# Side-chain swaps in a minibinder against a PadR-family regulator

The target is the transcription regulator PadR N-terminal domain-containing protein from Eubacteriales.

Target sequence: MDREILKGSLEIILLSLLKNKPMYGYEISKTIKNLTENELTIGEGTLYPALKRLEERQLIENYFVELETSKKKRKYYKITEKGLTELNLKLMDFSLITNLIKNC

Starting minibinder: SEEEEVREVARELKGLGFEEAAEAFEVAYSEVREEGGNMEAMREVIRLARRLKDLNRREQLRAAEEIKRIAERENLEAVEEFVFVLWAQIRQ

The predicted pose of the binder on its target:
């Protein structure tokens, strides 16, 4: 995937994944890899800054879940109501761009 | 013992300010052991994590990348999460 297209789309991808369910860090990376049949691998150096930006904008939030096996806690991310609103707006913009391209 | 070494490494990570990584490290060890994962690979991860206290930030990122390669090669999902959290805390 073109790096510039990925940068512009990464926030939409992350919000879309977290709309379905909360996830922890590695789970997000693994899900993207699986859905793209190993064509797209997003490393921590790209994924973490994007998650941080979404948190700073209050589009996602984190919380901790106690693990039964070790009684230690794991950090999960979930989409907020503001994040759902932003996602819907971004998807509308994406559809507008797609329609524009088709009519050139 | 190996369990005592793991607890010592977790304390070392906390001393660096990597408290979330320390917790994820202990989770990783416990899950690899309980699931019958490659314990030789896990011991290599322990050795690399132990070095973090003696490394600067750039070297710590390189060590984290090496741990990631081990986890991917050996399918150690809990170690992958440890790396994710560790990387995030090094960058703080």
């Amino acid at each position: 995937m073109d790096r510039e297209i990925l940068k512009g789309s990464l926030e939409i991808i992350l919000l879309s994944l977290l709309k379905n369910k909360p996830m922890y860090g590695y789970e997000i990376s693994k899900t993207i890899k699986n859905l793209t049949e190993n064509e797209l691998t997003i490393g921590e150096g790209t994924l973490y800054p994007a998650l941080k930006r979404l948190e700073e904008r209050q589009l996602i939030e984190n919380y901790f879940v106690e693990l039964e096996t070790s009684k230690k806690k794991r950090k999960y991310y979930k989409i907020t109501e503001k994040g759902l609103t932003e996602l819907n707006l971004k998807l509308m913009d994406f559809s507008l761009i797609t329609n524009l391209i088709k009519n050139c | 013992s190996e369990e005592e070494e793991v607890r010592e490494v977790a304390r070392e990570l906390k001393g660096l300010g990597f408290e979330e990584a320390a917790e994820a490290f202990e989770v990783a060890y416990s899950e690899v052991r309980e699931e019958g994962g490659n314990m030789e690979a896990m011991r290599e991860v322990i050795r690399l994590a132990r070095r973090l206290k003696d490394l600067n930030r750039r070297e710590q990122l390189r060590a984290a990348e090496e741990i990631k390669r081990i986890a991917e090669r050996e399918n150690l999902e809990a170690v992958e999460e440890f790396v994710f959290v560790l990387w995030a805390q090094i960058r703080q």

Every structure and outcome here is a computed prediction, with nothing measured in a laboratory.

## Helix 2 and the target's basic stretch

Design 1. V27, on binder helix 2, rests against the target's L67 and K72. What does V27I do to the starting design?

Result: The swap is predicted to be beneficial, and this design becomes the current lead. I27 touches the same residues, so its extra carbon probably fills the space beside the leucine and the lysine's hydrocarbon stem more snugly.

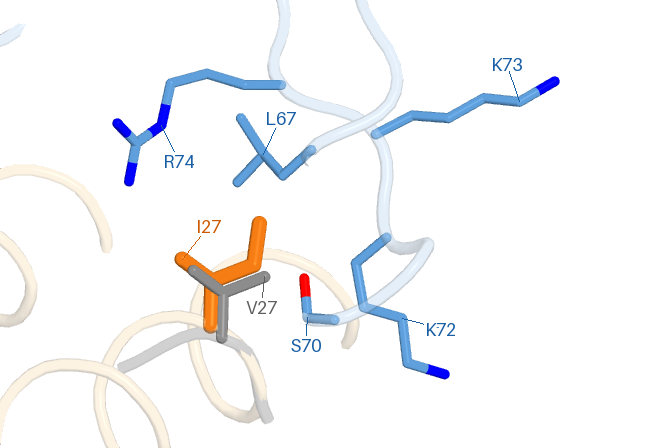
V27I, with the old side chain in gray, the new one in orange and target residues including L67 and K72 in blue. Throughout, dashed lines are the polar contacts of just the one model drawn; the text follows the consensus of the predictions, so the two can differ.

Design 2. Binder E20, also on helix 2, forms a salt bridge with target K75. How does E20F compare with the current lead?

Result: It is predicted to be strongly deleterious. The binder cannot be placed reliably, so the new contacts are unknown. Phenylalanine has no charge to offer K75, which may explain the loss.

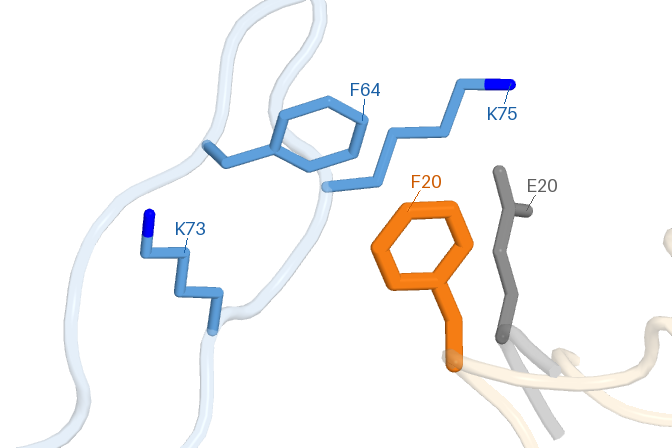
E20F beside target F64, K73 and K75.

Design 3. What if E20K replaces that same partner of target K75 with a lysine?

Result: The predicted effect is strongly deleterious, with no dependable binding arrangement. Lysine is long and polar like glutamate, but probably turns attraction to K75 into repulsion.

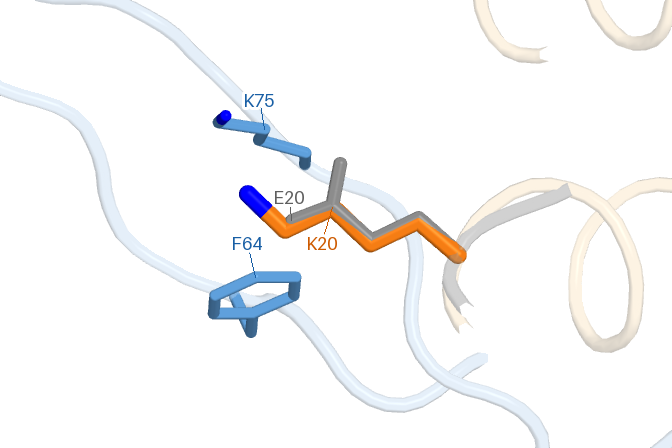
E20K laid onto the earlier design's pose, near target F64 and K75.

Design 4. Binder I27 lies against target L67 and K72. How does an aromatic side chain, I27W, fare there?

Result: Tryptophan is predicted to be strongly deleterious, and the geometry of the complex becomes uncertain. A space that suits isoleucine better than valine may still be too small for a rigid double ring.

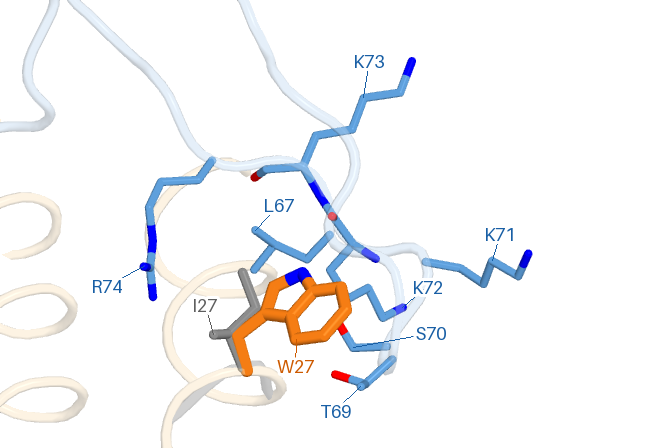
I27W overlaid on the earlier design's pose, with target L67, K72 and their neighbours.

## Helix 4 and target E44

Design 5. On binder helix 4, K68 leans on target E44 and forms a salt bridge with it. What follows from K68E?

Result: A strongly deleterious effect is predicted, and no trustworthy pose emerges. The likely cause is that two negative groups would face each other where opposite charges pair in the current lead.

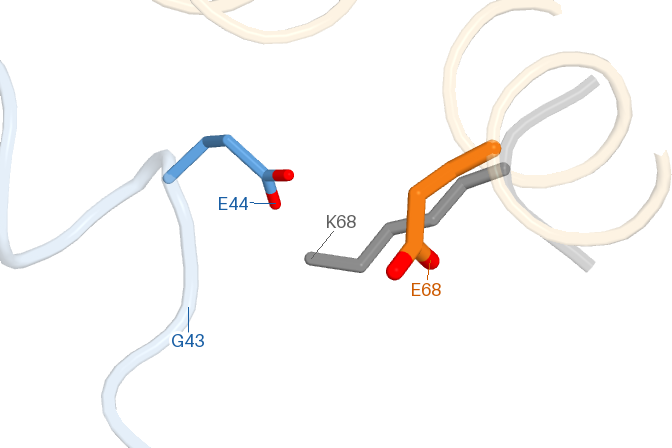
K68E next to target G43 and E44.

## The glutamates along helix 2

Design 6. Binder E34 only grazes target T69. What is the effect of E34L?

Result: This swap is predicted to be strongly deleterious and leaves the binder's position unresolved. The faint original contact does not explain so large an effect.

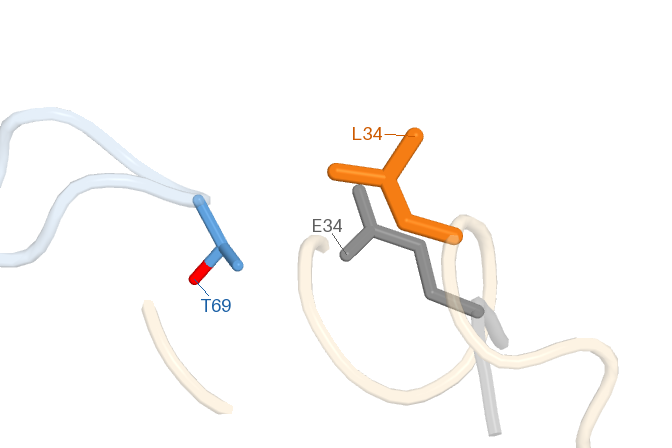
E34L near target T69.

Design 7. Binder E20 pairs with target K75. How does the branched, nonpolar side chain of E20I perform?

Result: Isoleucine, too, is predicted to be strongly deleterious, without a reliable model of the complex. Aromatic, positive and aliphatic replacements all fall far behind, which points to the negative charge as the feature that matters.

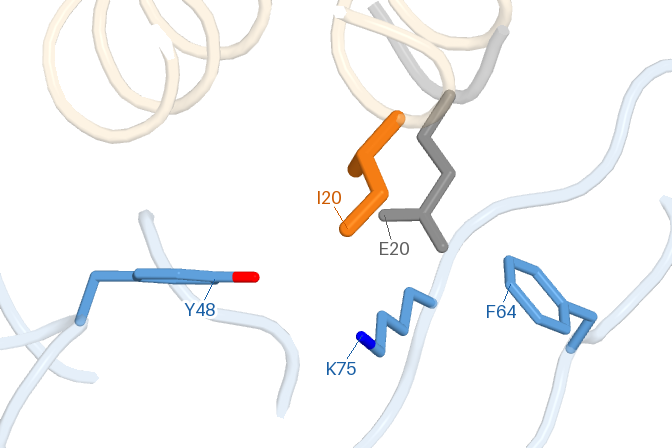
E20I with target Y48, F64 and K75.

Design 8. Binder E26 runs alongside target K72 and makes a salt bridge to it. What happens with E26Y?

Result: The prediction is strongly deleterious, and the docking is too uncertain to show new contacts. A tyrosine ring can lie against a lysine, but here it probably cannot make up for the lost charge pair.

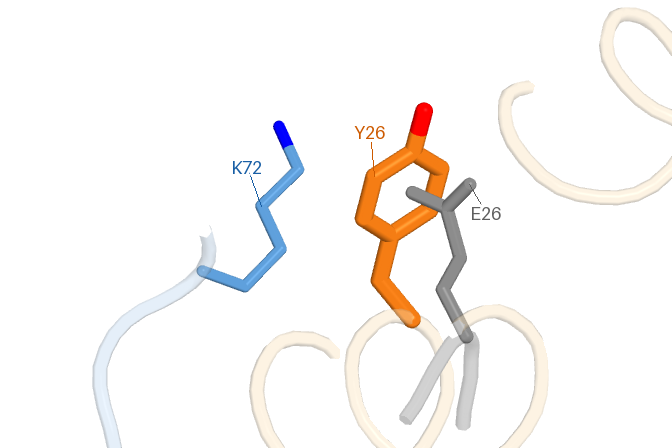
E26Y beside target K72.

Design 9. A salt bridge joins binder E31 to target R74. Where does E31K leave the design?

Result: Reversing the charge is predicted to be strongly deleterious, with no well-defined pose. A lysine would presumably be repelled by R74 and the target's nearby lysines. The current lead still carries V27I alone.

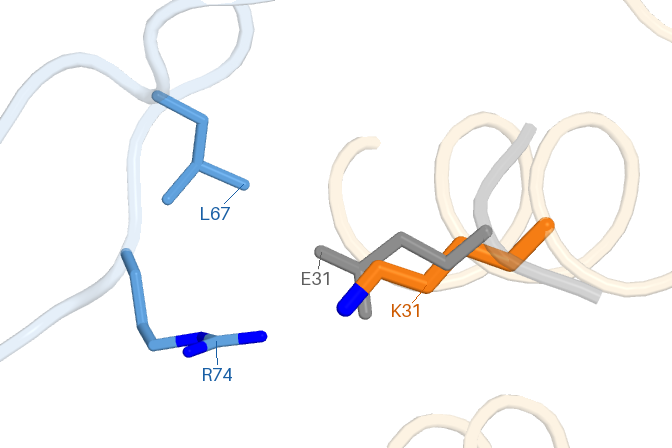
E31K with target L67 and R74.

## Acidic residues on helices 5 and 2

Design 10. E77, on binder helix 5, touches target Y26 and forms a salt bridge with target K30. What does E77Q change?

Result: Glutamine is predicted to be deleterious, and the binder's placement is in doubt. Because the amide keeps nearly the same shape, the lost attraction to K30 is the likeliest cause.

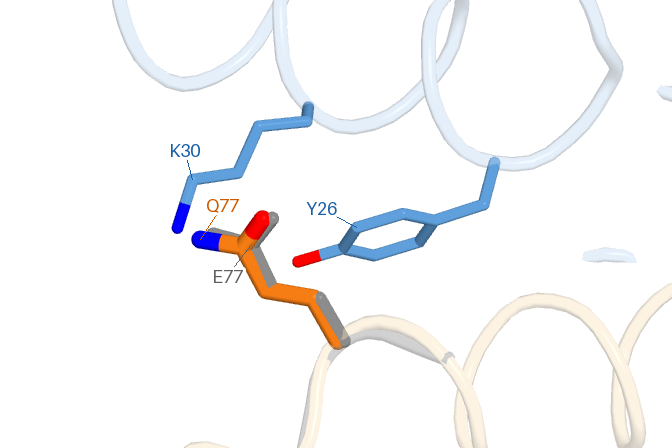
E77Q near target Y26 and K30.

Design 11. On helix 2, binder E23 sits against target K72 and hydrogen bonds to the backbone of target K73. What comes of shortening it with E23D?

Result: The swap is predicted to be strongly beneficial, making V27I/E23D the current lead. D23 keeps both interactions. Elsewhere, binder E20 now touches target F64, while binder K14 comes close to the like-charged target K72. The shorter acid may hold the backbone with less flexibility and let the helix settle closer, outweighing that repulsion.

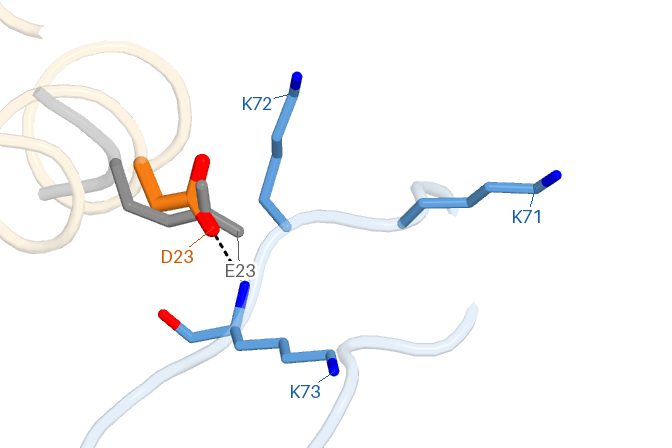
E23D beside target K71, K72 and K73.

## Helix 5 against target Y26 and E44

Design 12. Binder E81 contacts target Y24 and Y26 and hydrogen bonds to the Y26 backbone. How does E81W fare among these aromatic residues?

Result: It is predicted to be strongly deleterious, and no credible bound arrangement is found. Tryptophan cannot accept a hydrogen bond as glutamate does, and its bulk may crowd the tyrosines.

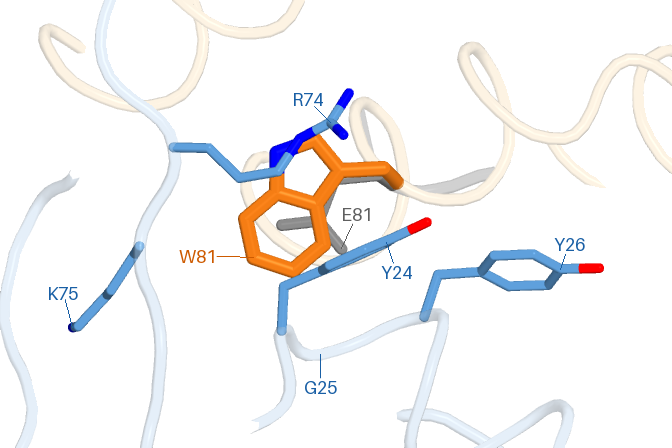
E81W laid onto the earlier design's pose, with target Y24, G25, Y26 and R74.

Design 13. E81D keeps the charge of the binder residue that meets target Y24 and Y26 but shortens its reach. What is the effect?

Result: Here aspartate is predicted to be strongly deleterious. Yet D81 retains the tyrosine contacts and backbone hydrogen bond and adds a salt bridge to target R74, which binder I27 now touches too. These contacts do not explain the loss, though the shorter side chain might keep them only under strain.

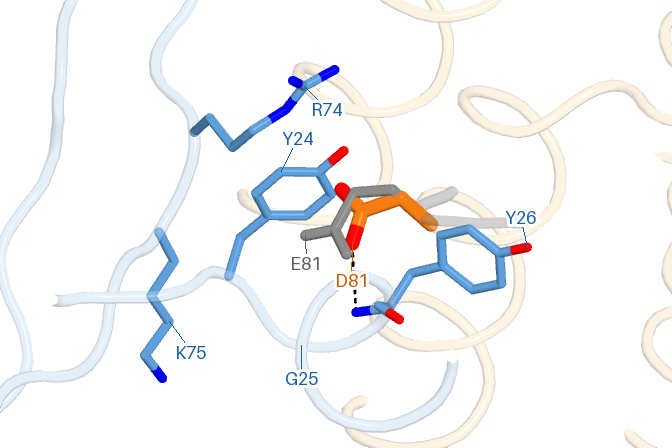
E81D among target Y24, G25, Y26 and R74.

Design 14. Binder E80 rests on target Y26 and hydrogen bonds to it. What does E80W do?

Result: A deleterious effect is predicted, so E80 stays. W80 still lies against Y26, but the hydrogen bond is gone, suggesting that the polar link is worth more here than added aromatic surface.

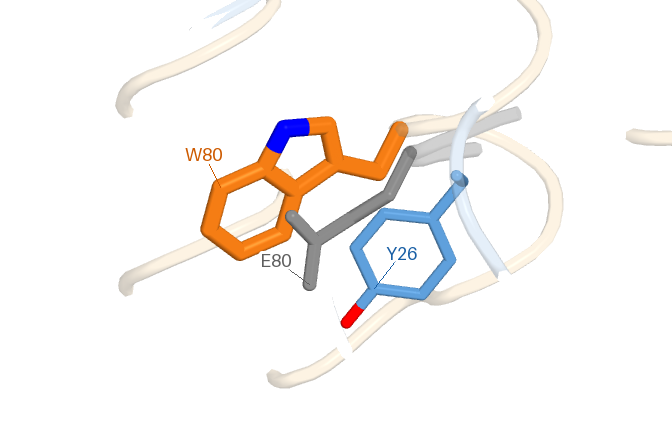
E80W next to target Y26.

Design 15. Binder W87 lies across target E44, G45 and Y48. How does W87K compare?

Result: Lysine is predicted to be beneficial and joins the current lead. K87 gives up G45 and Y48 but stays against E44 and forms a salt bridge with it. Binder F84 gains contact with target Y26 and S29, and binder E81 pairs with target R74. Meanwhile, binder K68 lets go of target E44, and binder E20 leaves target F64. Matching the charge of E44 probably suits this position better than covering it with a ring, and a reseating of helix 5 may contribute.

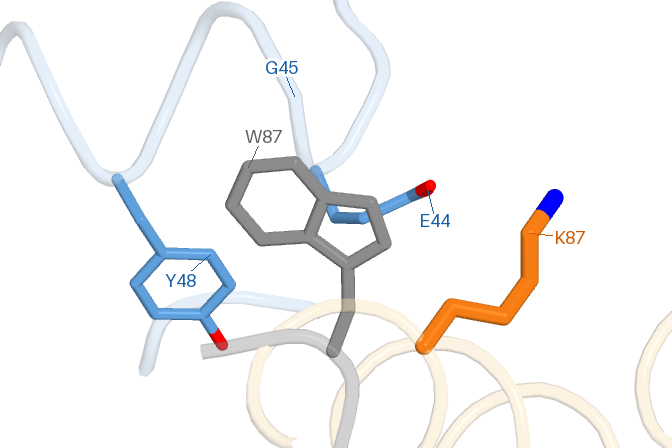
W87K with target E44, G45 and Y48.

Design 16. Binder E81 now touches target Y24 and Y26 while forming a salt bridge with target R74. What happens with E81R?

Result: Arginine is predicted to be deleterious and is not kept. R81 still meets both tyrosines but puts a positive charge near R74, and binder E80 loses its hydrogen bond to target Y26. Both changes plausibly contribute.

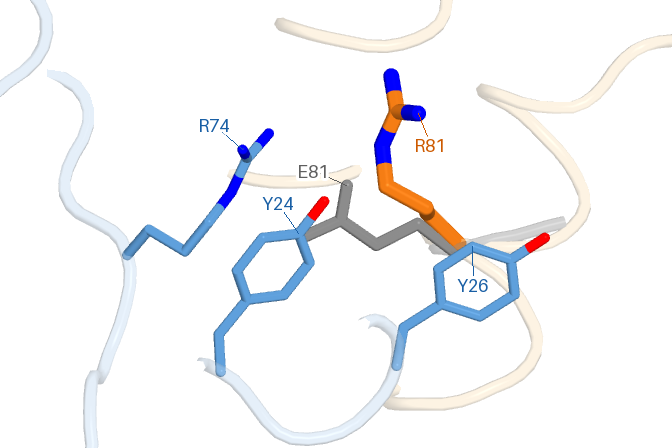
E81R beside target Y24, Y26 and R74.

## The whole interface

The best design overall is E23D/V27I/W87K, a combination predicted to be strongly beneficial relative to the start.

Final sequence: SEEEEVREVARELKGLGFEEAADAFEIAYSEVREEGGNMEAMREVIRLARRLKDLNRREQLRAAEEIKRIAERENLEAVEEFVFVLKAQIRQ

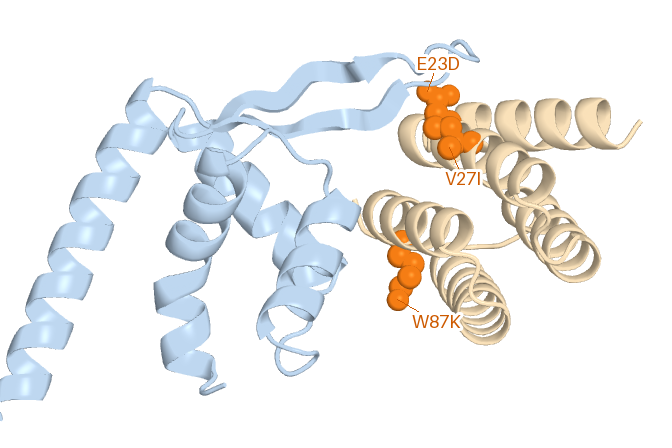
The final complex, with the target in pale blue, the binder in pale orange and the side chains changed by E23D/V27I/W87K as orange spheres.

On binder helix 2, the predictions favor an acidic face toward the target's basic stretch: E20 for target K75, E26 for target K72, and aspartate over glutamate at position 23 for the target's K73 backbone. Position 27 does best with a medium-sized hydrophobic side chain, isoleucine, against target L67 and K72.

On binder helix 5, they favor glutamates at 77, 80 and 81 around target Y26, with E77 also reaching target K30 and E81 reaching target R74. Lysine is preferred to tryptophan at 87, where it joins binder R91 in pairing with target E44. Binder F84 and A88 supply nonpolar packing near target Y48, though no swap tests these two or R91.

The predictions argue against reversing or removing paired charges, introducing tryptophan at binder positions 27, 80 or 81, and assuming that aspartate can stand in for glutamate, since it helps greatly at 23 and hurts greatly at 81. They also favor leaving binder E31, E34 and K68 alone: these make no contacts in the final model, but the swap tried at each in an earlier lead is predicted to be strongly deleterious.